A tyrosine, the only one at the site, lies alongside a lysine-rich helix on the target, a plasmid maintenance system killer protein from Leptolyngbyaceae. The binder is a 63-residue minibinder. All structures and changes in binding described here come from computation, not measurement.

Target: MIRSFKTKALKVWWEGTQEEPPKDKAMKLPQKAVKKLKAILKSLNTVRSFEELKDTFSANSYSFQKYKERGSDWWEIRVSGNYRLLFHFNSATADVTGIEYTDETH

Starting binder: LERLRRLAFEILLEPVRRAGERARRRKAERGESTDNVDSDEVIDASLRSTDALEEVDRLLAAA

A model of the two together, with the target as the first chain:
Amino acid sequence: MIRSFKTKALKVWWEGTQEEPPKDKAMKLPQKAVKKLKAILKSLNTVRSFEELKDTFSANSYSFQKYKERGSDWWEIRVSGNYRLLFHFNSATADVTGIEYTDETH
Amino acid sequence: LERLRRLAFEILLEPVRRAGERARRRKAERGESTDNVDSDEVIDASLRSTDALEEVDRLLAAA
């Protein structure tokens, strides 16, 4: 389940209705990717184990993989172009924390 | 109830897996790379699957 965000604009959007795109233009989020972003976040909020996380994001388009730069238990999912969601996953609690929308991964 | 919830997850994920297989197959048939391919079919299936699982979780919590 989602417990915290690093990207504040994404937190505000997630806590709202998601009927509109995130209002932070610095996110450079294409309109087509808004639907994918919603699907990713809803799935992150519903998974109850690491096995469910892996199964949910097994499609190649997600490019689900470890994010080595932050150490163990950090993961990335592809949203659009060079942009990724980074997050920490606690396998004991299924807590998803520190969700960040970023292009630093290339 | 946990075993029931786990079974519901596996059943509801199957359409998402199938959508992913179709999307990869269509790109392979065109000789295109199957890496990093966004598919509206997969995203739509994922949204429907997640909505159904949220409903299951709501029903189990009310029991």

Mutations are always in the binder, and each mutant is compared with the working design, the best so far.

## Mutant 1

What follows from R5→G + D44→S + L47→M? Predicted binding is greatly reduced. R5, in the first helix, formed a salt bridge with target E52. In the second helix, D44 paired with target K35, and L47 lay against K35, K38 and A39. The mutant has no reliable pose, so the loss cannot be apportioned.

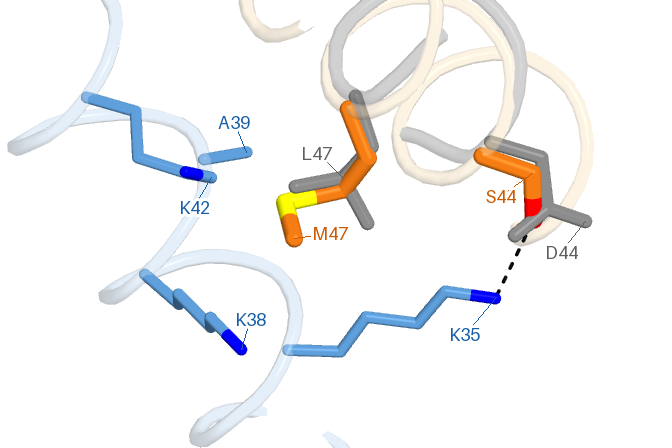
L47→M and D44→S near target K35, K38, A39 and K42, with old side chains gray, new ones orange and target residues blue. Dashes in these pictures mark polar contacts in a single prediction; a bond that most other predictions lack is treated as absent in the text.

## Mutant 2

How does F9→M + E10→D + L13→Y fare in the first helix? Predicted binding is essentially unchanged. Methionine keeps F9's contact with target E52 but loses D55, tyrosine shifts from target D55 to T56, and D10 sits near the like-charged D55. New contacts with target N60 and S61 may compensate.

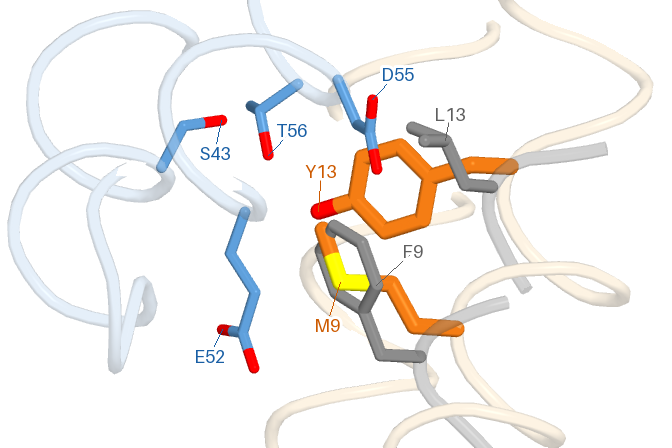
F9→M and L13→Y near target E52, D55 and T56.

## Mutant 3

What about R5→E + F9→D? The pair is expected to hurt badly. The binder changes pose: E5 has no stable partner, and D9 pairs with target K42. The added acids are probably repelled by target E52 and D55, where F9 used to rest.

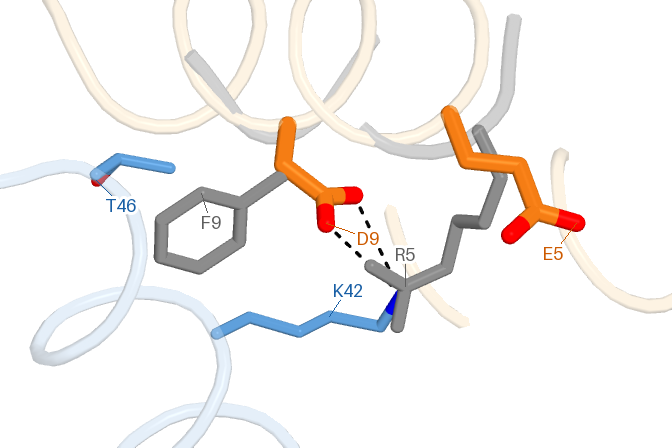
F9→D and R5→E with target K42 and T46, the old binder laid onto the new pose.

## Mutant 4

Does L13→Y + N36→H make a difference? Little change in binding is predicted. Y13 adds hydrogen bonds to the backbone of target D55 and T56, while H36, in the loop, only grazes target R78, which asparagine lay against. Gains and losses may cancel.

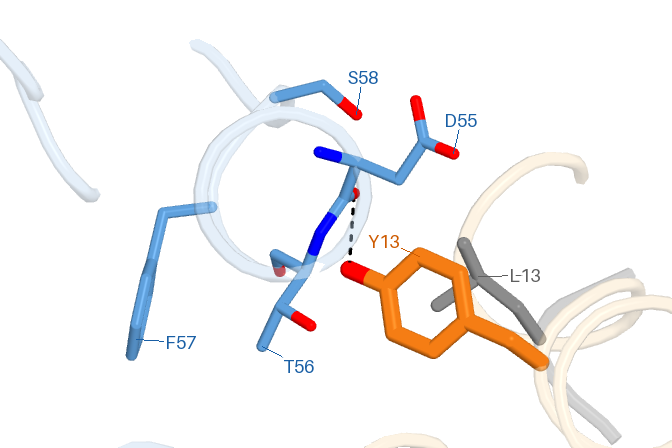
L13→Y near target D55 and T56.

## Mutant 5

What does F9→Q + D44→E + L47→F do? It is predicted to weaken binding sharply. Q9 keeps target E52 but loses D55, E44 gives up the salt bridge to target K35, and F47 shifts from K35 toward K42. Loosening around K35 is a plausible cause, and keeping an acid evidently does not guarantee keeping its salt bridge.

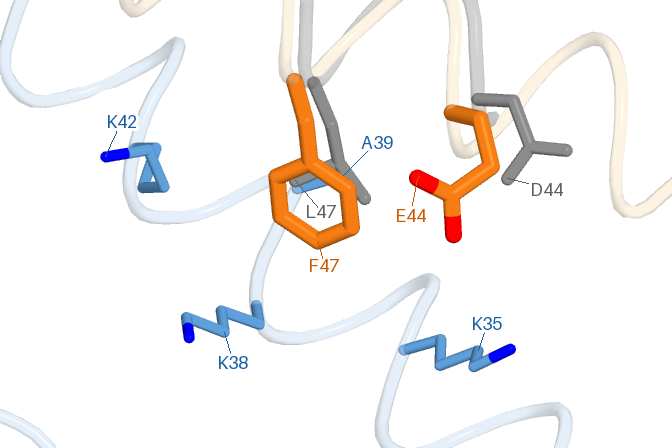
L47→F and D44→E near target K35, K38, A39 and K42.

## Mutant 6

And L47→I + D51→L, both in the second helix? This mutant is predicted to bind more weakly. Isoleucine loses leucine's contact with target K38, and L51 cannot form aspartate's salt bridge with target K42. Either loss could be responsible.

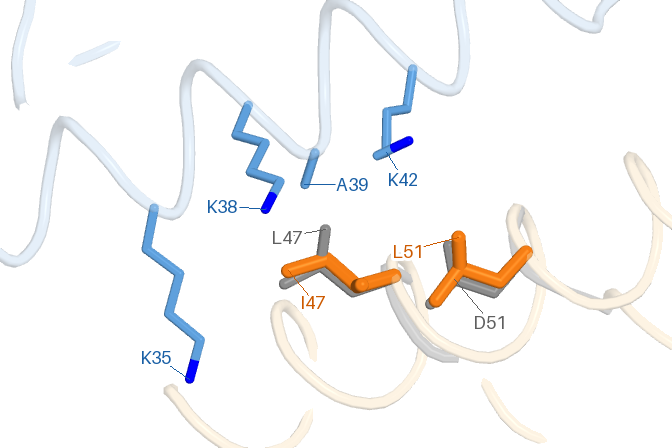
L47→I and D51→L near target K35, K38, A39 and K42.

## Mutant 7

Where does R5→W + F9→K + N36→Q lead? Predicted binding falls steeply. W5 hydrogen-bonds to target E52, but the salt bridge and the bond to target T46's backbone disappear. K9 trades target D55 for T56, and Q36 bonds to target R78 through backbone. These new contacts apparently cannot replace the old ones.

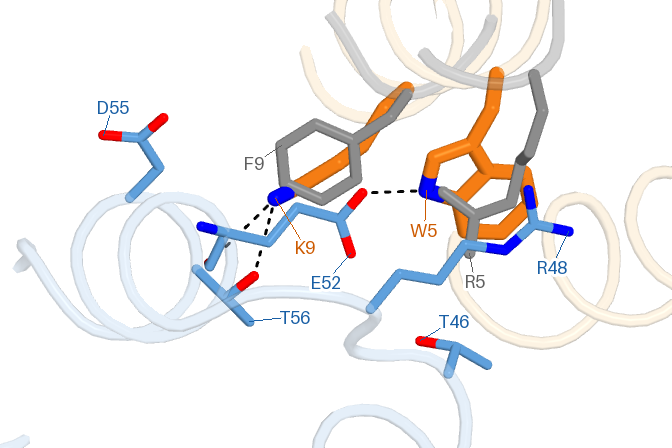
R5→W and F9→K near target T46, R48, E52, D55 and T56.

## Mutant 8

What is the effect of F9→L + E10→I + L53→E? It is expected to hurt greatly. F9 covered target E52 and D55, whereas E10 had no lasting contact and L53 only brushed target T46. Losing the aromatic ring may matter, but no trustworthy pose emerges to show it.

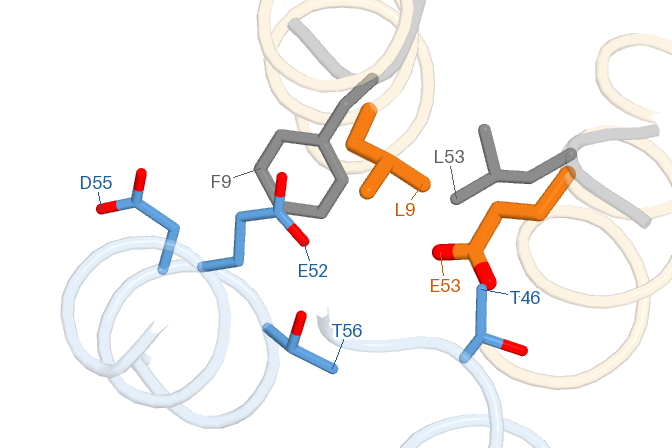
F9→L and L53→E near target T46, E52 and D55.

## Mutant 9

How about R5→K + N36→A + D44→Q? Much weaker binding is predicted, with the pose uncertain. Lysine keeps the charge but lacks arginine's forked hydrogen-bonding tip, which may matter at target T46 and E52. Alanine also shortens the side chain beside target R78, and glutamine removes the charge facing target K35.

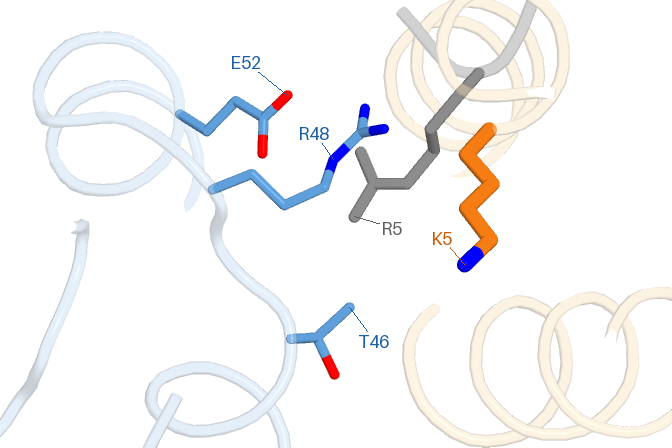
R5→K near target T46, R48 and E52.

## Mutant 10

What happens with S46→H + T50→E in the second helix? Predicted binding is improved. Serine scarcely reached target A39 and Y62; histidine nestles against A39, F57 and Y62 and hydrogen-bonds to S43 and Y62. E50 keeps threonine's contacts with target K42 and S43 and adds a hydrogen bond to T46. Better filling of this space probably helps, though neither mutation is tested alone. Both enter the working design.

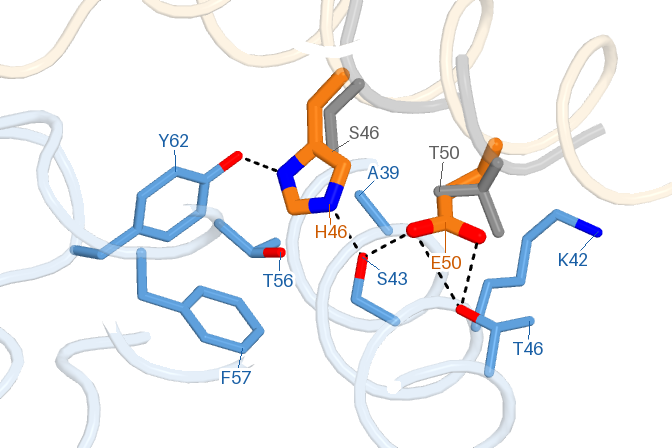
S46→H and T50→E among target A39, K42, S43, T46, F57 and Y62.

## Mutant 11

What comes of R5→F + E10→T? The pair is predicted to weaken binding greatly. F5 touches target T46 but can neither hydrogen-bond to it nor pair with target E52. Position 10 has no steady partner before or after, making the lost arginine the likelier cause.

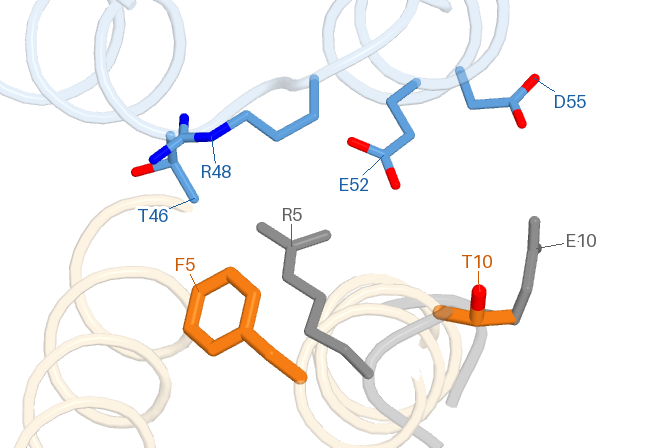
R5→F and E10→T near target T46, R48, E52 and D55.

## Mutant 12

How does L13→A + I43→V + L47→K compare? Predicted binding is much reduced. A13 no longer reaches target D55 and T56, though V43 stays on target K35 and K36. K47 loses leucine's contacts, plausibly because the target lysines offer hydrocarbon stems for packing but repel another positive charge.

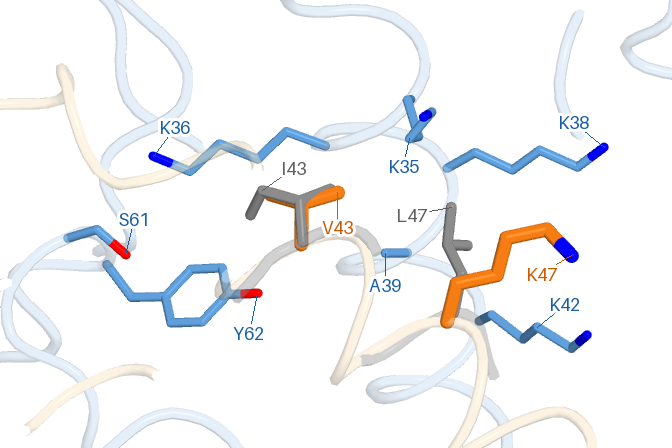
I43→V and L47→K near target K35, K36, K38 and A39.

## Mutant 13

What of R6→K + D44→F? It is expected to hurt severely, and no dependable pose is found. R6 had no regular target contact, so suspicion falls on replacing D44, the partner of target K35, with a bulky neutral ring.

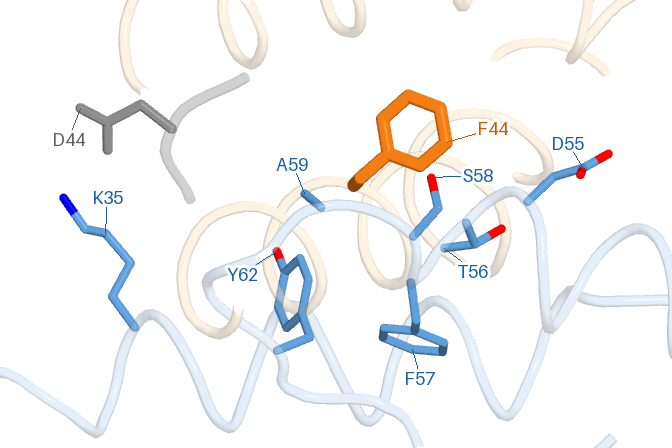
D44→F with target K35, the mutant laid onto the earlier design's pose.

## Mutant 14

What does L13→I + D38→L + H46→N bring? The mutant is predicted to bind far more weakly. L13 rested on target D55 and T56, the loop's D38 paired with target K36 and R78, and H46 filled the space by target Y62. Leucine removes a charge and asparagine a ring, but the unresolved pose leaves the cause open.

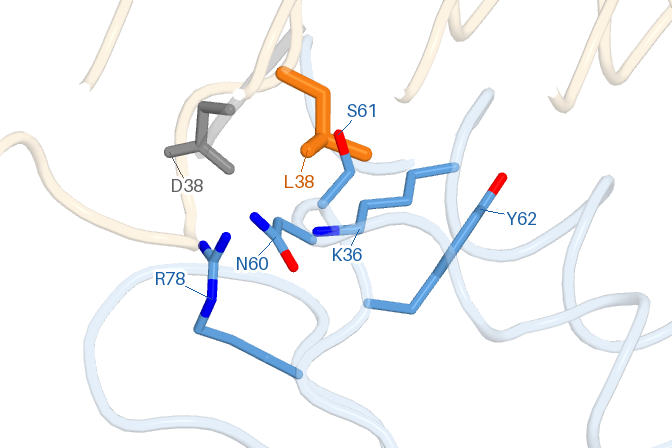
D38→L near target K36 and R78, the mutant laid onto the earlier design's pose.

## Mutant 15

And L13→I + N36→G + E50→V? These mutations are predicted to strengthen binding. I13 keeps target D55 and T56, and G36 holds target R78 through a backbone hydrogen bond. V50 loses glutamate's hydrogen bonds but still lies against target K42 and S43. The binder's H46, L47 and L53 gain packing on target T56, K42 and T46 respectively, suggesting a snugger second helix. All three mutations join the working design.

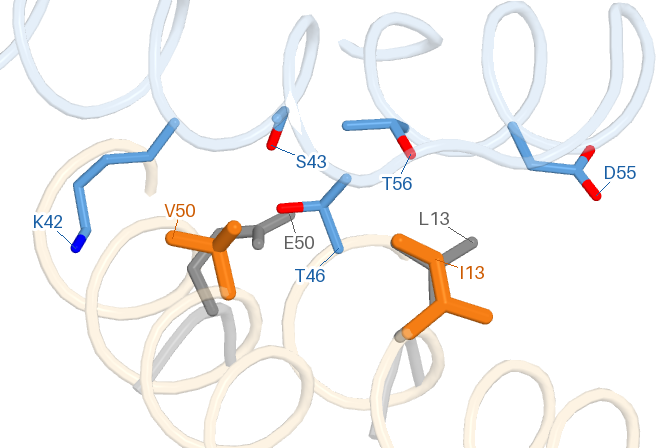
E50→V and L13→I near target K42, S43, T46, D55 and T56.

## Mutant 16

Does E10→R + S39→D alter anything? Predicted binding stays about level. R10 removes a like charge near target D55 without finding a partner, and the loop's D39 only skims target S61. Both positions seem peripheral.

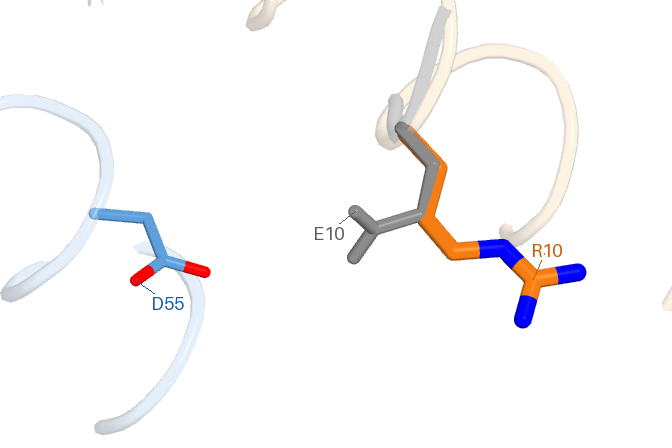
E10→R near target D55.

## Mutant 17

What about E10→R + S49→M? Predicted binding is roughly unchanged. R10 now forms a salt bridge with target D55, and M49, in the second helix, brushes target S43 and T56. The binder's I13 loses its packing on target D55 and T56, perhaps offsetting the gain.

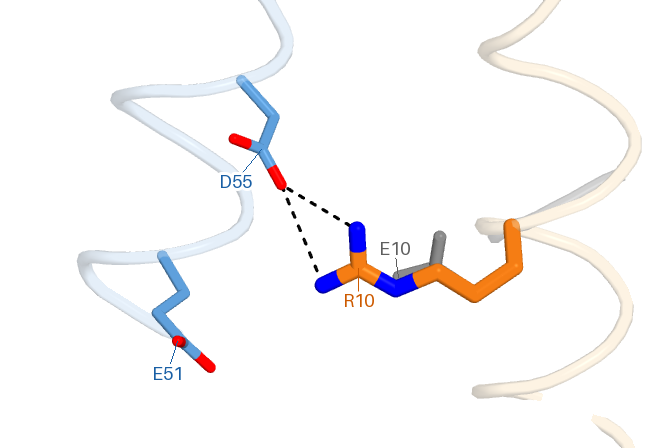
E10→R near target E51 and D55.

## Mutant 18

How does E21→R + S49→M turn out? No real change in binding is predicted. Position 21, in the first helix, has no steady target contact with either charge. M49 again merely grazes target S43 and T56, while I13 loses target T56.

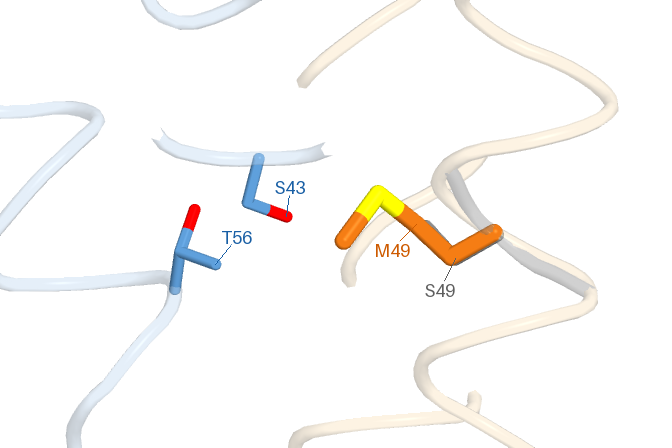
S49→M near target S43 and T56.

## What the target wants

The best design is mutant 15, which carries L13→I + N36→G + S46→H + T50→V and is predicted to bind far more tightly than the start.

Final binder: LERLRRLAFEILIEPVRRAGERARRRKAERGESTDGVDSDEVIDAHLRSVDALEEVDRLLAAA

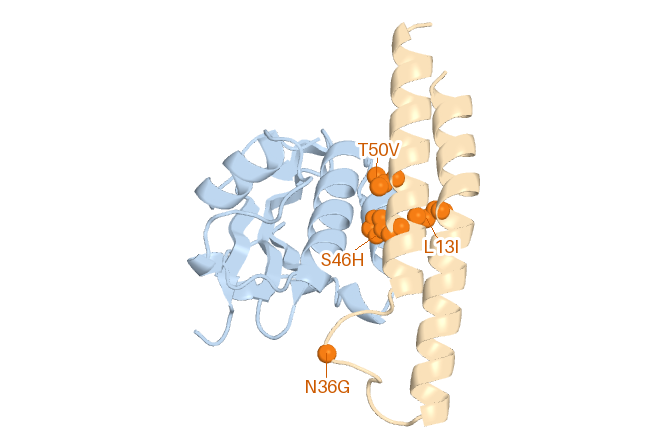
The final complex, with the target pale blue, the binder pale orange and side chains that differ from the start as orange spheres.

The predictions favor acids facing the target's positive charges: binder D38 at K36, D44 at K35, D51 and E54 at K42, and D57 at R48. Between them, they favor hydrophobic I43, L47 and V50 against the lysine stems, and H46, a ring that both packs and hydrogen-bonds, beside target Y62. On the first helix, they favor R5 for target E52 and T46, F9 over E52 and D55, and a sizeable hydrophobic residue at 13. Glycine suffices at loop position 36.

They argue against replacing R5, D44 or L47, even with similar side chains, although those mutations always come in combination. Acids at 5 and 9 and a positive charge at 47 look especially unsuitable, while the mutations tried at 21, 39 and 49 bring no predicted gain.